# Sequence edits to a minibinder against a Strongyloididae thioredoxin

The starting design was a 64-residue minibinder that laid a three-stranded sheet, a loop and part of a helix against its target, mitochondrial thioredoxin from Strongyloididae. All structures, and the effect of every edit, were inferred from computed predictions rather than measured.

Target sequence: MNNLRRLFTLSSTLAKAYPINNIRNNNFKQIAACRYYSSEVIFTIESSEEFDEKVMNSPYPVLVDFYADWCSPCQQLGPRLEAKVSNLGGQVSLAKINVDEVGNLADEFEISAIPTILGMKNGEVISKFEGMVDDETLDRFIADIVEN

Starting binder sequence: DEEIRRRAYRKVEEWIRENLGGDFDPSNSRILRVYETDRSYWYYFEFYDRDGNVYYQPFRIRKQ

This is the structural model for those sequences.
């Protein structure tokens, strides 16, 4: 599959890695860095612009979960993904995309079925699976994304 | 209507071939529900693998 998102991949030299200090102290640089170092390891994408900011420009690998509220296998897979990502100390993020809300992204990535999970790194899709998988397969998928 | 439904069965056949192996037997499958979004129809299928395991999976048919 060709990753149509590569046309919008901008290599960002932004100082996203700046450490976050005490946010109540006005002497600290806390503007953009707070968004990347807060508890938002798991987040829901509501627009293409947010996808670019949080996924395409992410300094970490990102799992992208295409789902719908009415999709039973999606609702079974989602909590398993969230639990595994939460246990990885921020080494990978989880971006959730509701196909009812942001259907244009499903078009762009040529999503054929849900759930679909993409492993993305440096603005590129490096792996994908569709449908339910067992925990062993899911662990291997995540490990491959984190280690590459 | 029937053309879109036929495309949905073709997507299930392709997915089974690619992910499970073997041929699709439509007599062992059914459409539980069709959801419509702005850009797509989603055909929610029930189908089985060769070992008798059941799968529930929505498949996307683009409107455009």
């Amino acid at each position: 599959m060709n990753n149509l998102r590569r046309l919008f991949t901008l290599s960002s030299t932004l100082a996203k890695a700046y450490p976050i200090n005490n946010i109540r102290n006005n002497n600290f640089k806390q503007i953009a860095a707070c968004r990347y170092y807060s508890s938002e390891v798991i987040f829901t994408i509501e627009s293409s612009e947010e996808f670019d900011e949080k996924v395409m420009n992410s300094p970490y690998p990102v799992l992208v979960d295409f789902y719908a509220d009415w999709c039973s296998p999606c609702q079974q897979l989602g909590p398993r993904l969230e639990a595994k990502v939460s246990n990885l100390g921020g080494q990978v993020s989880l971006a959730k995309i509701n196909v009812d809300e942001v259907g244009n992204l499903a078009d762009e990535f040529e999503i054929s079925a849900i759930p679909t999970i993409l492993g993305m790194k440096n603005g590129e899709v490096i792996s994908k699976f569709e449908g339910m998988v067992d925990d062993e397969t899911l662990d291997r998928f995540i490990a491959d994304i984190v280690e590459n | 209507d029937e053309e879109i439904r036929r495309r949905a069965y073709r997507k299930v056949e392709e997915w089974i071939r690619e992910n499970l192996g073997g041929d699709f037997d439509p007599s062992n499958s059914r459409i539980l529900r069709v959801y419509e979004t702005d850009r797509s129809y989603w055909y929610y299928f029930e189908f089985y693998d060769r070992d008798g395991n059941v799968y529930y999976q929505p498949f996307r048919i683009r409107k455009q």

The binder's third strand ran alongside a target loop, with Pro58 and Arg60 forming backbone-to-backbone hydrogen bonds to target Ile114 and Ser112, respectively. Binder Tyr35, Trp42, Tyr44 and Pro58 gathered around target Trp70, while binder Arg39, Arg60 and Arg62 formed salt bridges with target Asp107. From the helix, Lys11 and Trp15 hydrogen-bonded to target Ser112 and Glu130, respectively.

Each step edited the best binder so far, called the parent.

## Step 1: Lys11Ile + Tyr35Phe + Pro58Ile

Predicted affinity decreased with Lys11Ile + Tyr35Phe + Pro58Ile. In the parent, Lys11 hydrogen-bonded to target Ser112, Tyr35 rested on target Trp70, and Pro58 fitted against target Trp70, Cys71 and Ile114. The edits removed an amine, a hydroxyl and proline's backbone constraint. The variant could not be placed reliably on the target, and no single edit could be blamed.

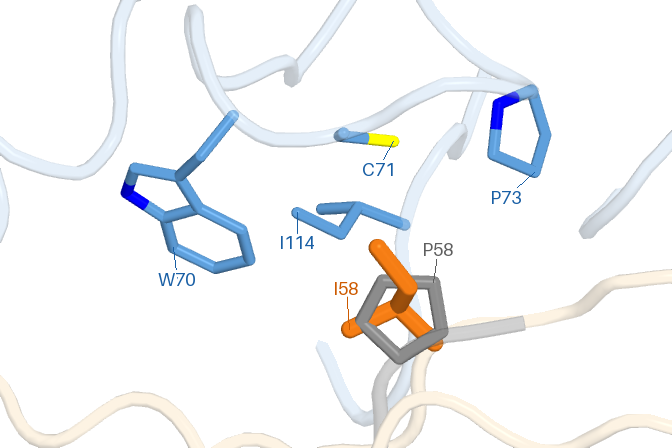
Binder edit Pro58Ile, with the old side chain in gray, the new one in orange, and target Trp70, Cys71, Pro73 and Ile114 in blue. Only one of the repeated predictions is pictured each time, with dashes for its possible hydrogen bonds; a bond that most other predictions lack is treated as absent in the text.

## Step 2: Lys11Gly + Arg39Met + Tyr44Leu

Lys11Gly + Arg39Met + Tyr44Leu made the modelled interaction far weaker and left the binder's position uncertain. Methionine could not reproduce the Arg39 salt bridge to target Asp107, and leucine lacked the ring and hydroxyl of Tyr44, which had met target Trp70 and the Ser72 backbone. Glycine may also have loosened the helix, but these effects were not separated.

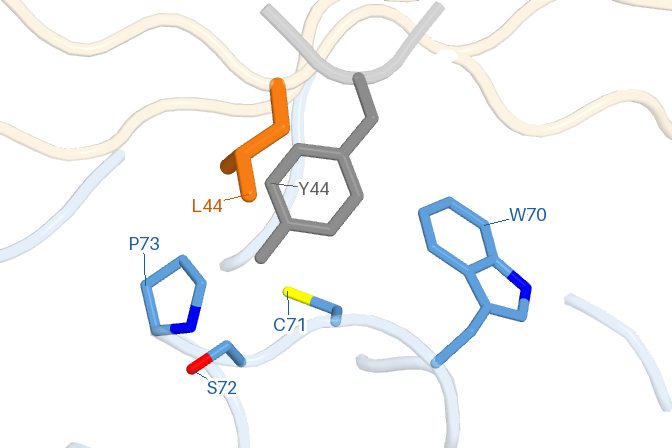
Binder edit Tyr44Leu beside target Trp70, Cys71, Ser72 and Pro73.

## Step 3: Glu18Ala

With Glu18Ala, predicted affinity fell. Neither side chain at this helix position made steady contact with the target. Elsewhere, binder Gln57 traded packing against target Ala113 for a hydrogen bond to the Ile114 backbone, a shift that did not clearly explain the loss.

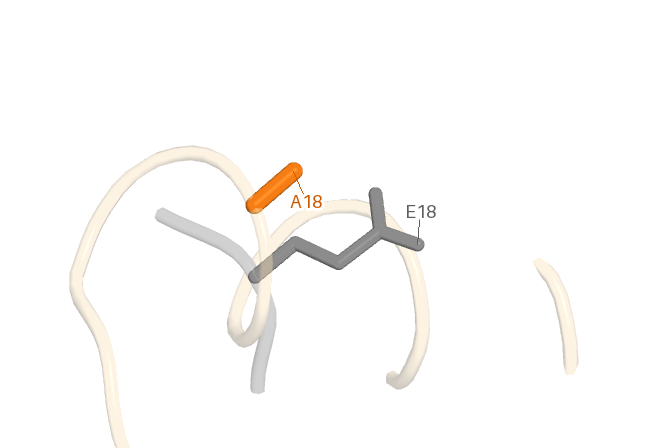
Binder edit Glu18Ala, with no target residue near enough to draw.

## Step 4: Arg60Val

Arg60Val caused a large decrease in predicted affinity. Arg60 had lain against target Ala106, Asp107 and Ser112, pairing its charge with Asp107 and hydrogen-bonding to the Ile111 backbone. No dependable binding arrangement emerged for the variant. Valine generally suits a strand, so the loss probably reflected its lack of arginine's reach and charged, hydrogen-bonding tip.

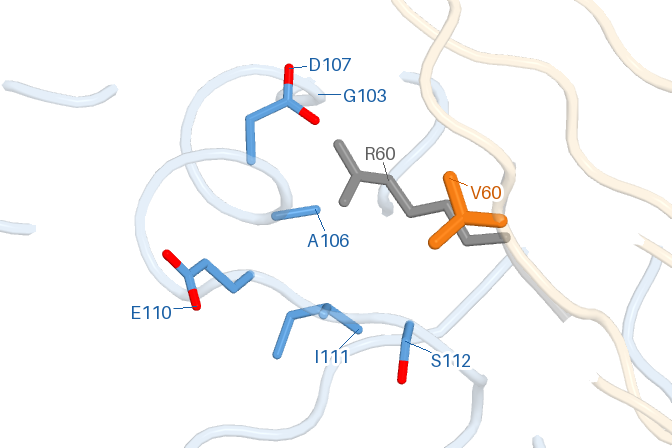
Binder edit Arg60Val among target Gly103, Ala106, Asp107, Glu110, Ile111 and Ser112.

## Step 5: Tyr44Met

Predicted affinity fell sharply with Tyr44Met. From the second strand, tyrosine had leaned on target Trp70 and hydrogen-bonded to the Ser72 backbone, whereas the methionine variant had no well-defined placement. A flexible, nonpolar chain was apparently a poor substitute for a rigid ring with a polar tip.

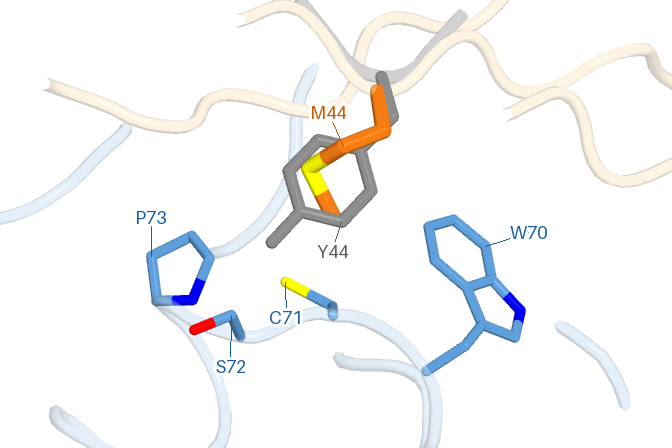
Binder edit Tyr44Met near target Trp70, Cys71, Ser72 and Pro73.

## Step 6: Lys11Val + Tyr44Ile + Gln57Val

The modelled interaction became much weaker with Lys11Val + Tyr44Ile + Gln57Val. Branched hydrocarbons replaced Lys11 at target Ser112, Tyr44 at target Trp70 and Ser72, and Gln57 at target Ala113. The resulting complex was too uncertain to interpret. Given step 5, losing Tyr44 was a plausible contributor, although it was not isolated here.

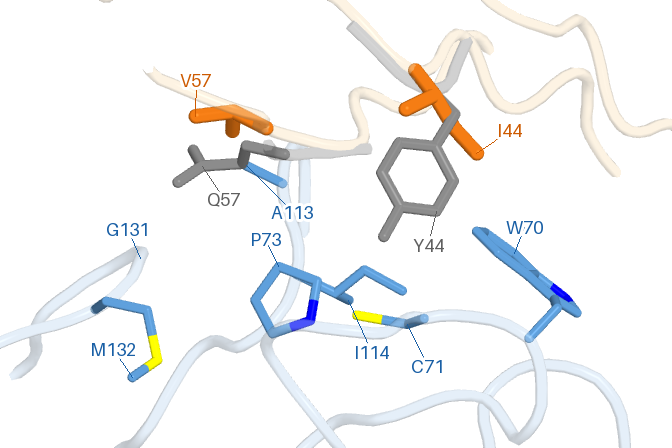
Binder edits Tyr44Ile + Gln57Val with target Trp70, Cys71, Pro73, Ala113, Ile114, Gly131 and Met132.

## Step 7: Trp15Val + Arg39Lys + Pro58Ser

After Trp15Val + Arg39Lys + Pro58Ser, predicted affinity decreased greatly, and the binder's orientation was unresolved. Valine could not supply the Trp15 hydrogen bond to target Glu130, and serine offered less nonpolar surface than proline to target Trp70 and Ile114. Lysine kept a positive charge for target Asp107, but in a different geometry. Any of these could have mattered, and the starting design remained the parent.

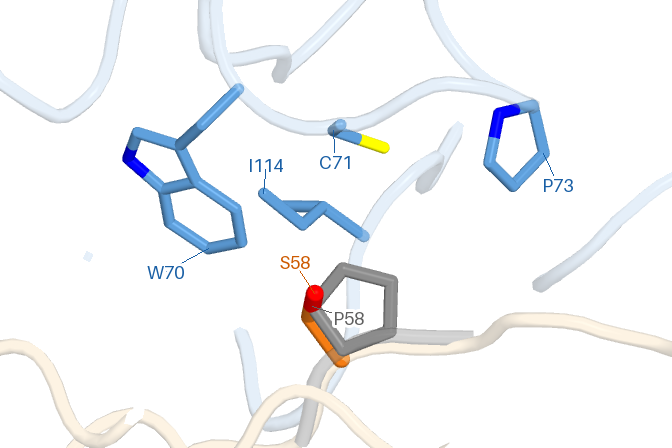
Binder edit Pro58Ser beside target Trp70, Cys71, Pro73 and Ile114.

## Step 8: Thr37Asn

Predicted affinity rose sharply with Thr37Asn, and the variant became the parent. Threonine on the first strand had only grazed target Asp100, whereas asparagine formed a hydrogen bond to it. The amide extends farther from the backbone than threonine's hydroxyl, which probably brought a donor within reach of the carboxylate. Binder Arg62 also gained packing against target Asp107.

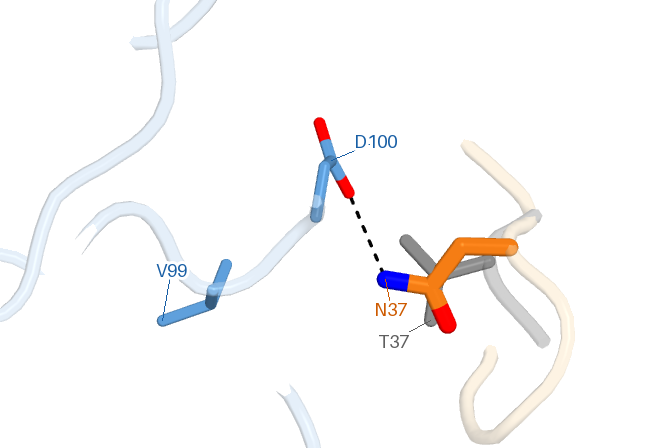
Binder edit Thr37Asn next to target Val99 and Asp100.

## Step 9: Tyr56Val + Gln57Leu + Pro58Phe

Tyr56Val + Gln57Leu + Pro58Phe weakened the modelled interaction. Along the third strand, Val56 settled against target Pro73, and Leu57 met target Gly131 instead of Ala113. Phe58 kept proline's contacts and also reached Pro73. However, binder Tyr44 lost its hold on target Trp70 and the Ser72 backbone, and binder Arg60 lost its packing against target Asp107. The bulky phenylalanine may have crowded its neighbours, though its effect was not tested alone.

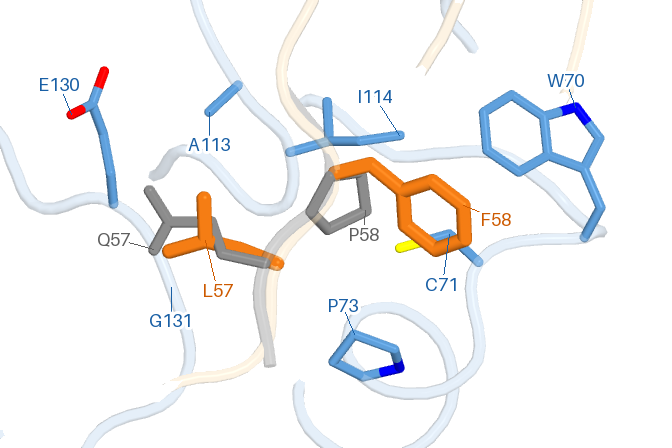
Binder edits Pro58Phe + Gln57Leu, with the old binder overlaid on the new pose, near target Trp70, Cys71, Pro73, Ala113, Ile114, Glu130 and Gly131.

## Step 10: Lys11Ser + Tyr35Ile + Asn37Lys

A large fall in predicted affinity followed Lys11Ser + Tyr35Ile + Asn37Lys. Lys37 formed a salt bridge with target Asp100, and Ile35 still touched target Trp70, but Ser11 lost lysine's bond to target Ser112. Binder Arg39 also came away from target Gly103 and Asn104, and binder Gln57 switched from target Ala113 to the Ile114 backbone. The new charge pair evidently did not offset the other changes.

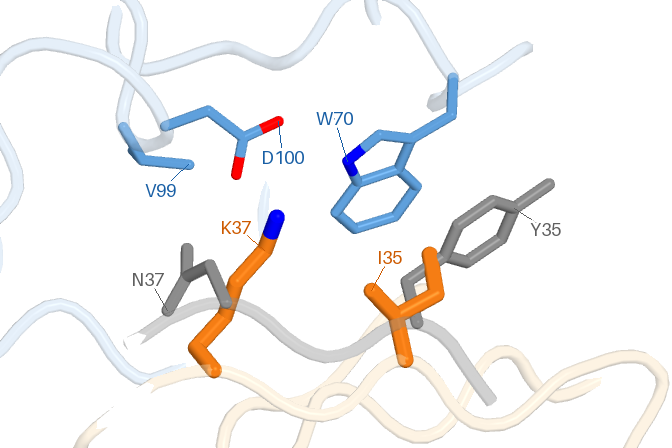
Binder edits Asn37Lys + Tyr35Ile with target Trp70, Val99 and Asp100.

## Step 11: Arg39Met + Gln57Val + Arg62Ala

Arg39Met + Gln57Val + Arg62Ala left predicted affinity about unchanged, and the parent was retained. The salt bridges from positions 39 and 62 to target Asp107 disappeared, although Met39 lay against target Gly103 and Asp107. Val57 only brushed target Ala113 and Ile114. Meanwhile, binder Asn37 gained a hydrogen bond to the target Val99 backbone, and binder Arg60 gained packing with target Ile111 while losing a bond to the Ala106 backbone. Arg39 and Arg62 thus appeared more dispensable than Arg60, although the edits may have compensated for one another.

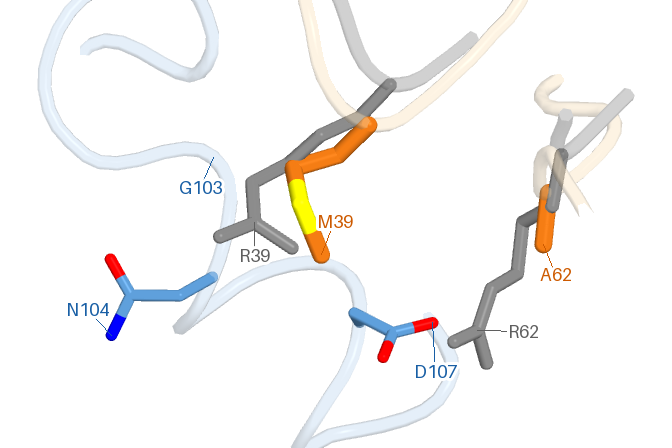
Binder edits Arg39Met + Arg62Ala near target Gly103, Asn104 and Asp107.

## Step 12: Tyr35Val

With Tyr35Val, the modelled interaction got weaker. Valine still contacted target Trp70, and no other contact changed. The likely difference lay in the quality of the packing, since a small branched side chain offers tryptophan less surface than a flat aromatic ring does.

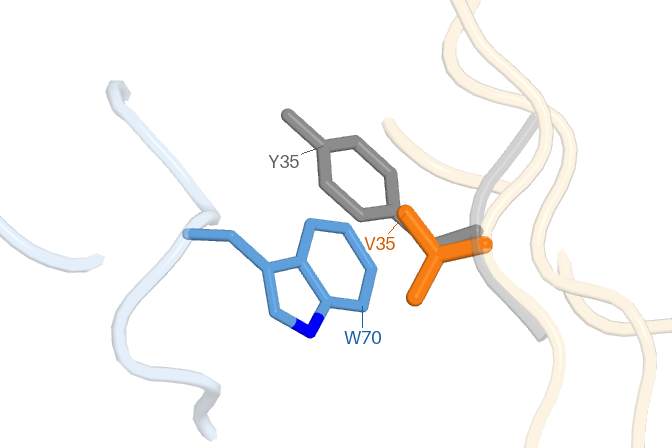
Binder edit Tyr35Val beside target Trp70.

## Step 13: Asn37Asp + Tyr44Glu + Pro58Ala

Predicted affinity decreased after Asn37Asp + Tyr44Glu + Pro58Ala. Asp37 put a negative charge close to target Asp100, probably replacing a hydrogen bond with repulsion. Glu44 kept the bond to the target Ser72 backbone but lay against Pro73 instead of Trp70. Ala58 preserved the backbone bond to target Ile114 while losing packing with that residue and Cys71. New contacts from binder Tyr56 to target Pro73 and from binder Gln57 to target Gly131 did not make up the difference.

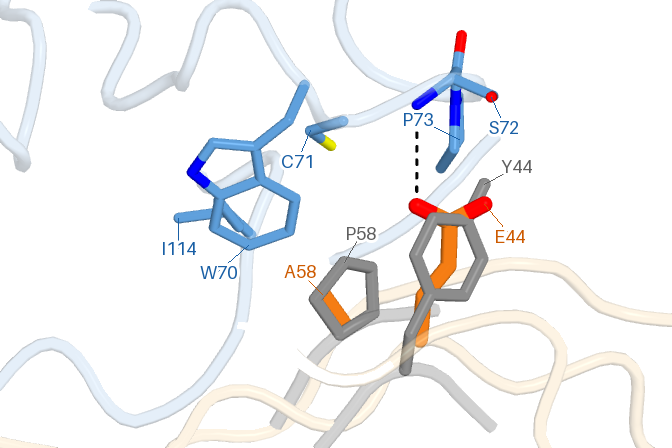
Binder edits Pro58Ala + Tyr44Glu among target Trp70, Cys71, Ser72, Pro73 and Ile114.

## Step 14: Arg33Gly + Gln57Val + Pro58Val

Arg33Gly + Gln57Val + Pro58Val increased predicted affinity, and all three edits passed into the new parent. Val58 kept the backbone bond to target Ile114 and the packing with Trp70 and Ile114, and it met Pro73 in place of Cys71. Val57 touched the target only lightly, and position 33 had no steady contact before or after.

Binder Tyr44 gave up target Trp70 and its hydrogen bond to Ser72, resting against Ser72 and Pro73 instead. Binder Arg39 gained packing with target Asp107, while binder Trp42 lost it with target Ala113. Valine's preference for strands may have suited the segment that pairs with the target, but the gain could not be assigned to one edit.

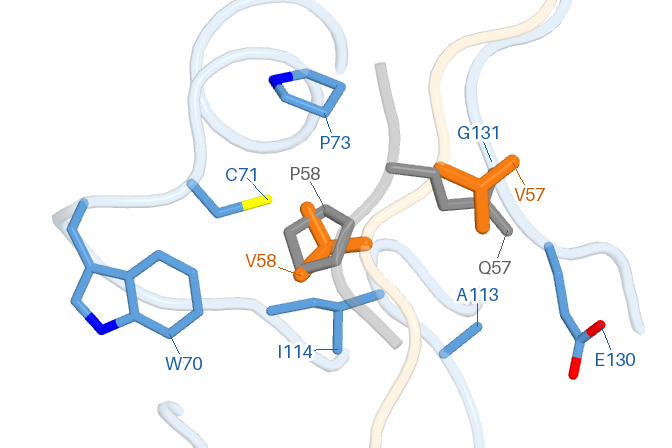
Binder edits Pro58Val + Gln57Val with target Trp70, Cys71, Pro73, Ala113, Ile114, Glu130 and Gly131.

## Step 15: Trp15Gln + Arg39Pro + Arg62Ile

The modelled interaction was far weaker with Trp15Gln + Arg39Pro + Arg62Ile, and no trustworthy placement was obtained. In the parent, Trp15 hydrogen-bonded to target Glu130 and both arginines paired with target Asp107. Because step 11 had tolerated losing those salt bridges, the removal of tryptophan or the particular replacements, such as a rigid proline in the loop, seemed likelier causes than charge alone.

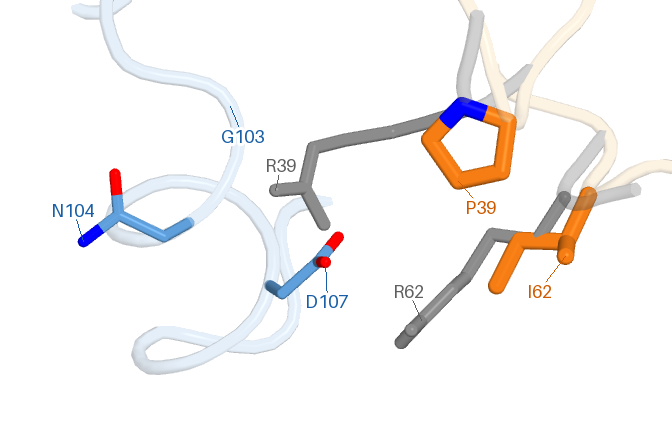
Binder edits Arg39Pro + Arg62Ile, with the variant overlaid on the parent's pose, near target Gly103, Asn104 and Asp107.

## Step 16: Tyr35Leu

Tyr35Leu brought a steep fall in predicted affinity. Leucine stayed against target Trp70, but binder Trp15 lost its hydrogen bond to target Glu130, and binder Tyr56 lost a backbone bond that the parent made to target Met132. Together with step 12, this suggested that nonpolar contact alone could not replace tyrosine, whose ring may have helped to seat the whole binder.

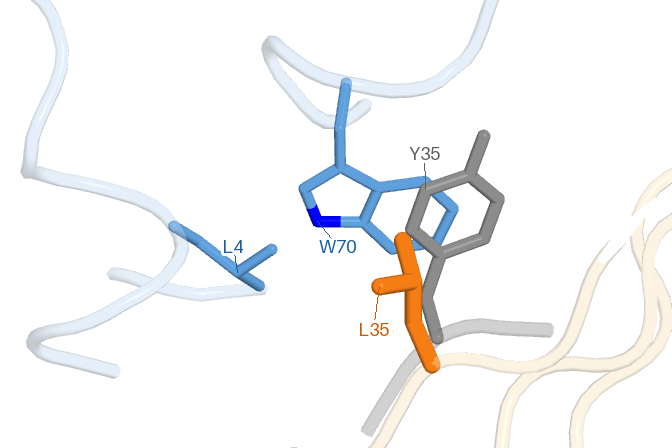
Binder edit Tyr35Leu with target Leu4 and Trp70.

## Step 17: Ile61Val

Predicted affinity held roughly steady with Ile61Val, which was not carried forward. Although position 61 lay between Arg60 and Arg62 on the binder's third strand, neither side chain engaged the target consistently. Side chains alternate faces along a strand, so this one probably pointed away.

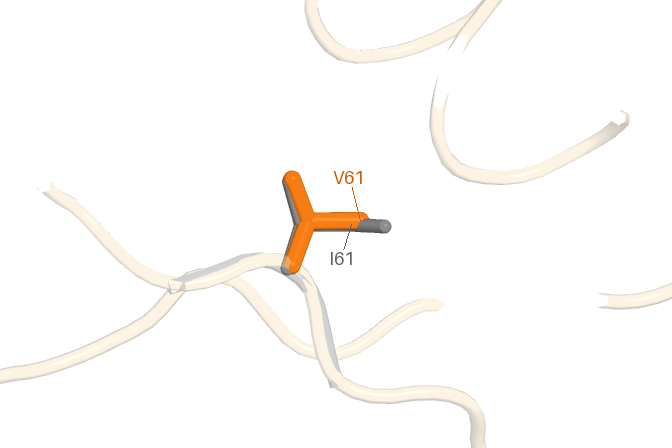
Binder edit Ile61Val, with no target residue within drawing distance.

## Step 18: Arg60Phe

With Arg60Phe, predicted affinity decreased steeply, and the binder could no longer be positioned with confidence. The parent's arginine formed a salt bridge with target Asp107 and hydrogen bonds to the Ala106 and Ile111 backbones, none of which a phenyl ring can provide. As both a small and a large nonpolar replacement had now fared badly, the site appeared to need arginine's polar chemistry more than its bulk.

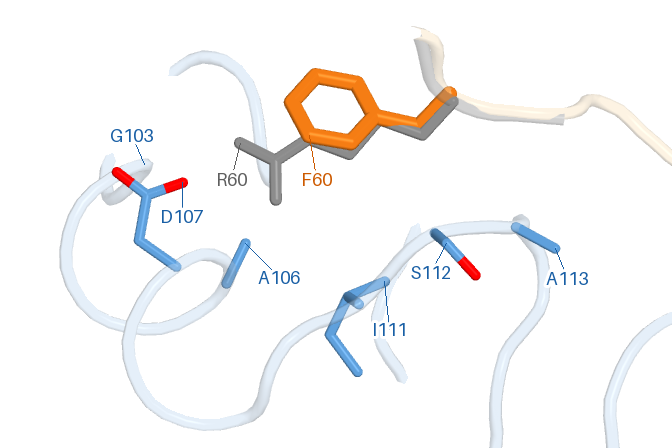
Binder edit Arg60Phe among target Gly103, Ala106, Asp107, Ile111, Ser112 and Ala113.

## Step 19: Tyr35Met + Tyr44Gln + Tyr56Asp

Tyr35Met + Tyr44Gln + Tyr56Asp made the modelled interaction weaker. Met35 maintained contact with target Trp70, but Gln44 only skimmed target Ser72 and Pro73. Asp56 lay against target Pro73 and lacked the parent's backbone bond to Met132. The result agreed with earlier losses at positions 35 and 44, without showing the share of each edit.

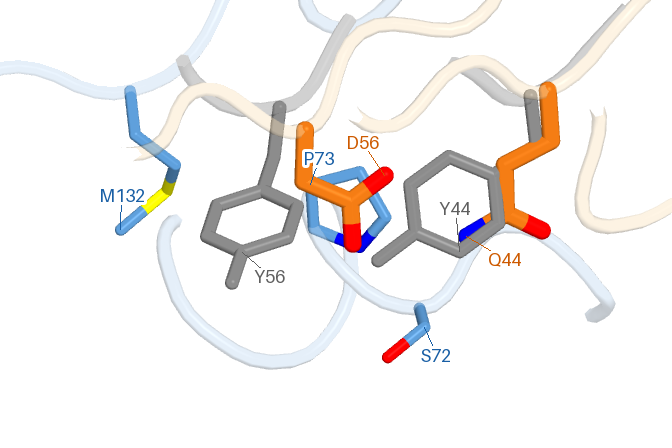
Binder edits Tyr56Asp + Tyr44Gln near target Ser72, Pro73 and Met132.

## Final design: Arg33Gly + Thr37Asn + Gln57Val + Pro58Val

The best design was the parent established in step 14, which included Thr37Asn from step 8. Its predicted affinity was far higher than that of the starting design, and its interface was modelled with confidence.

Final binder sequence: DEEIRRRAYRKVEEWIRENLGGDFDPSNSRILGVYENDRSYWYYFEFYDRDGNVYYVVFRIRKQ

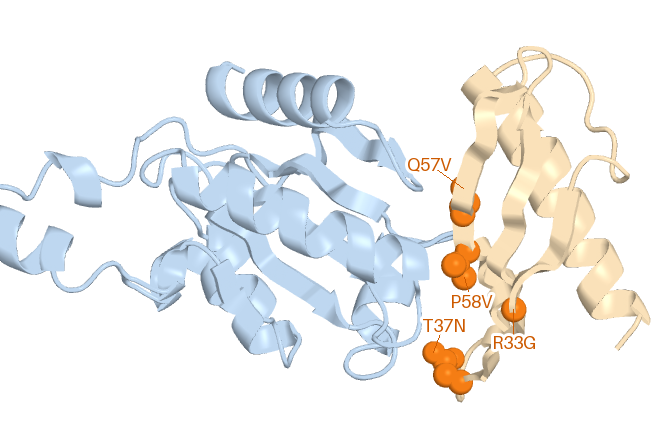
The whole final complex, with the target in pale blue, the binder in pale orange and side chains that differ from the start as orange spheres.

## What the predictions favored

The predictions favored a binder strand paired with the target backbone, with positions 56, 58 and 60 bonded to target Met132, Ile114 and Ser112, respectively. Single edits gave the clearest side-chain preferences: arginine at 60 for target Asp107 and the nearby backbone, asparagine at 37 as a neutral donor to target Asp100, tyrosine at 35 against target Trp70, and tyrosine at 44 beside target Ser72 and Pro73.

A compact, nonpolar valine at 58 suited the patch formed by target Trp70, Pro73 and Ile114, though it was favored only together with Gly33 and Val57. Binder Trp42, against target Trp70, Val99 and Ile114, and binder Phe59, against target Ala113, were never edited. Binder Trp15, the donor to target Glu130, was never edited alone.

The predictions most clearly disfavored nonpolar replacements for Arg60 and aliphatic replacements for Tyr35 or Tyr44. Combined edits also cautioned, less firmly, against either charge at position 37, replacing Trp15, or putting anything larger than valine at position 58.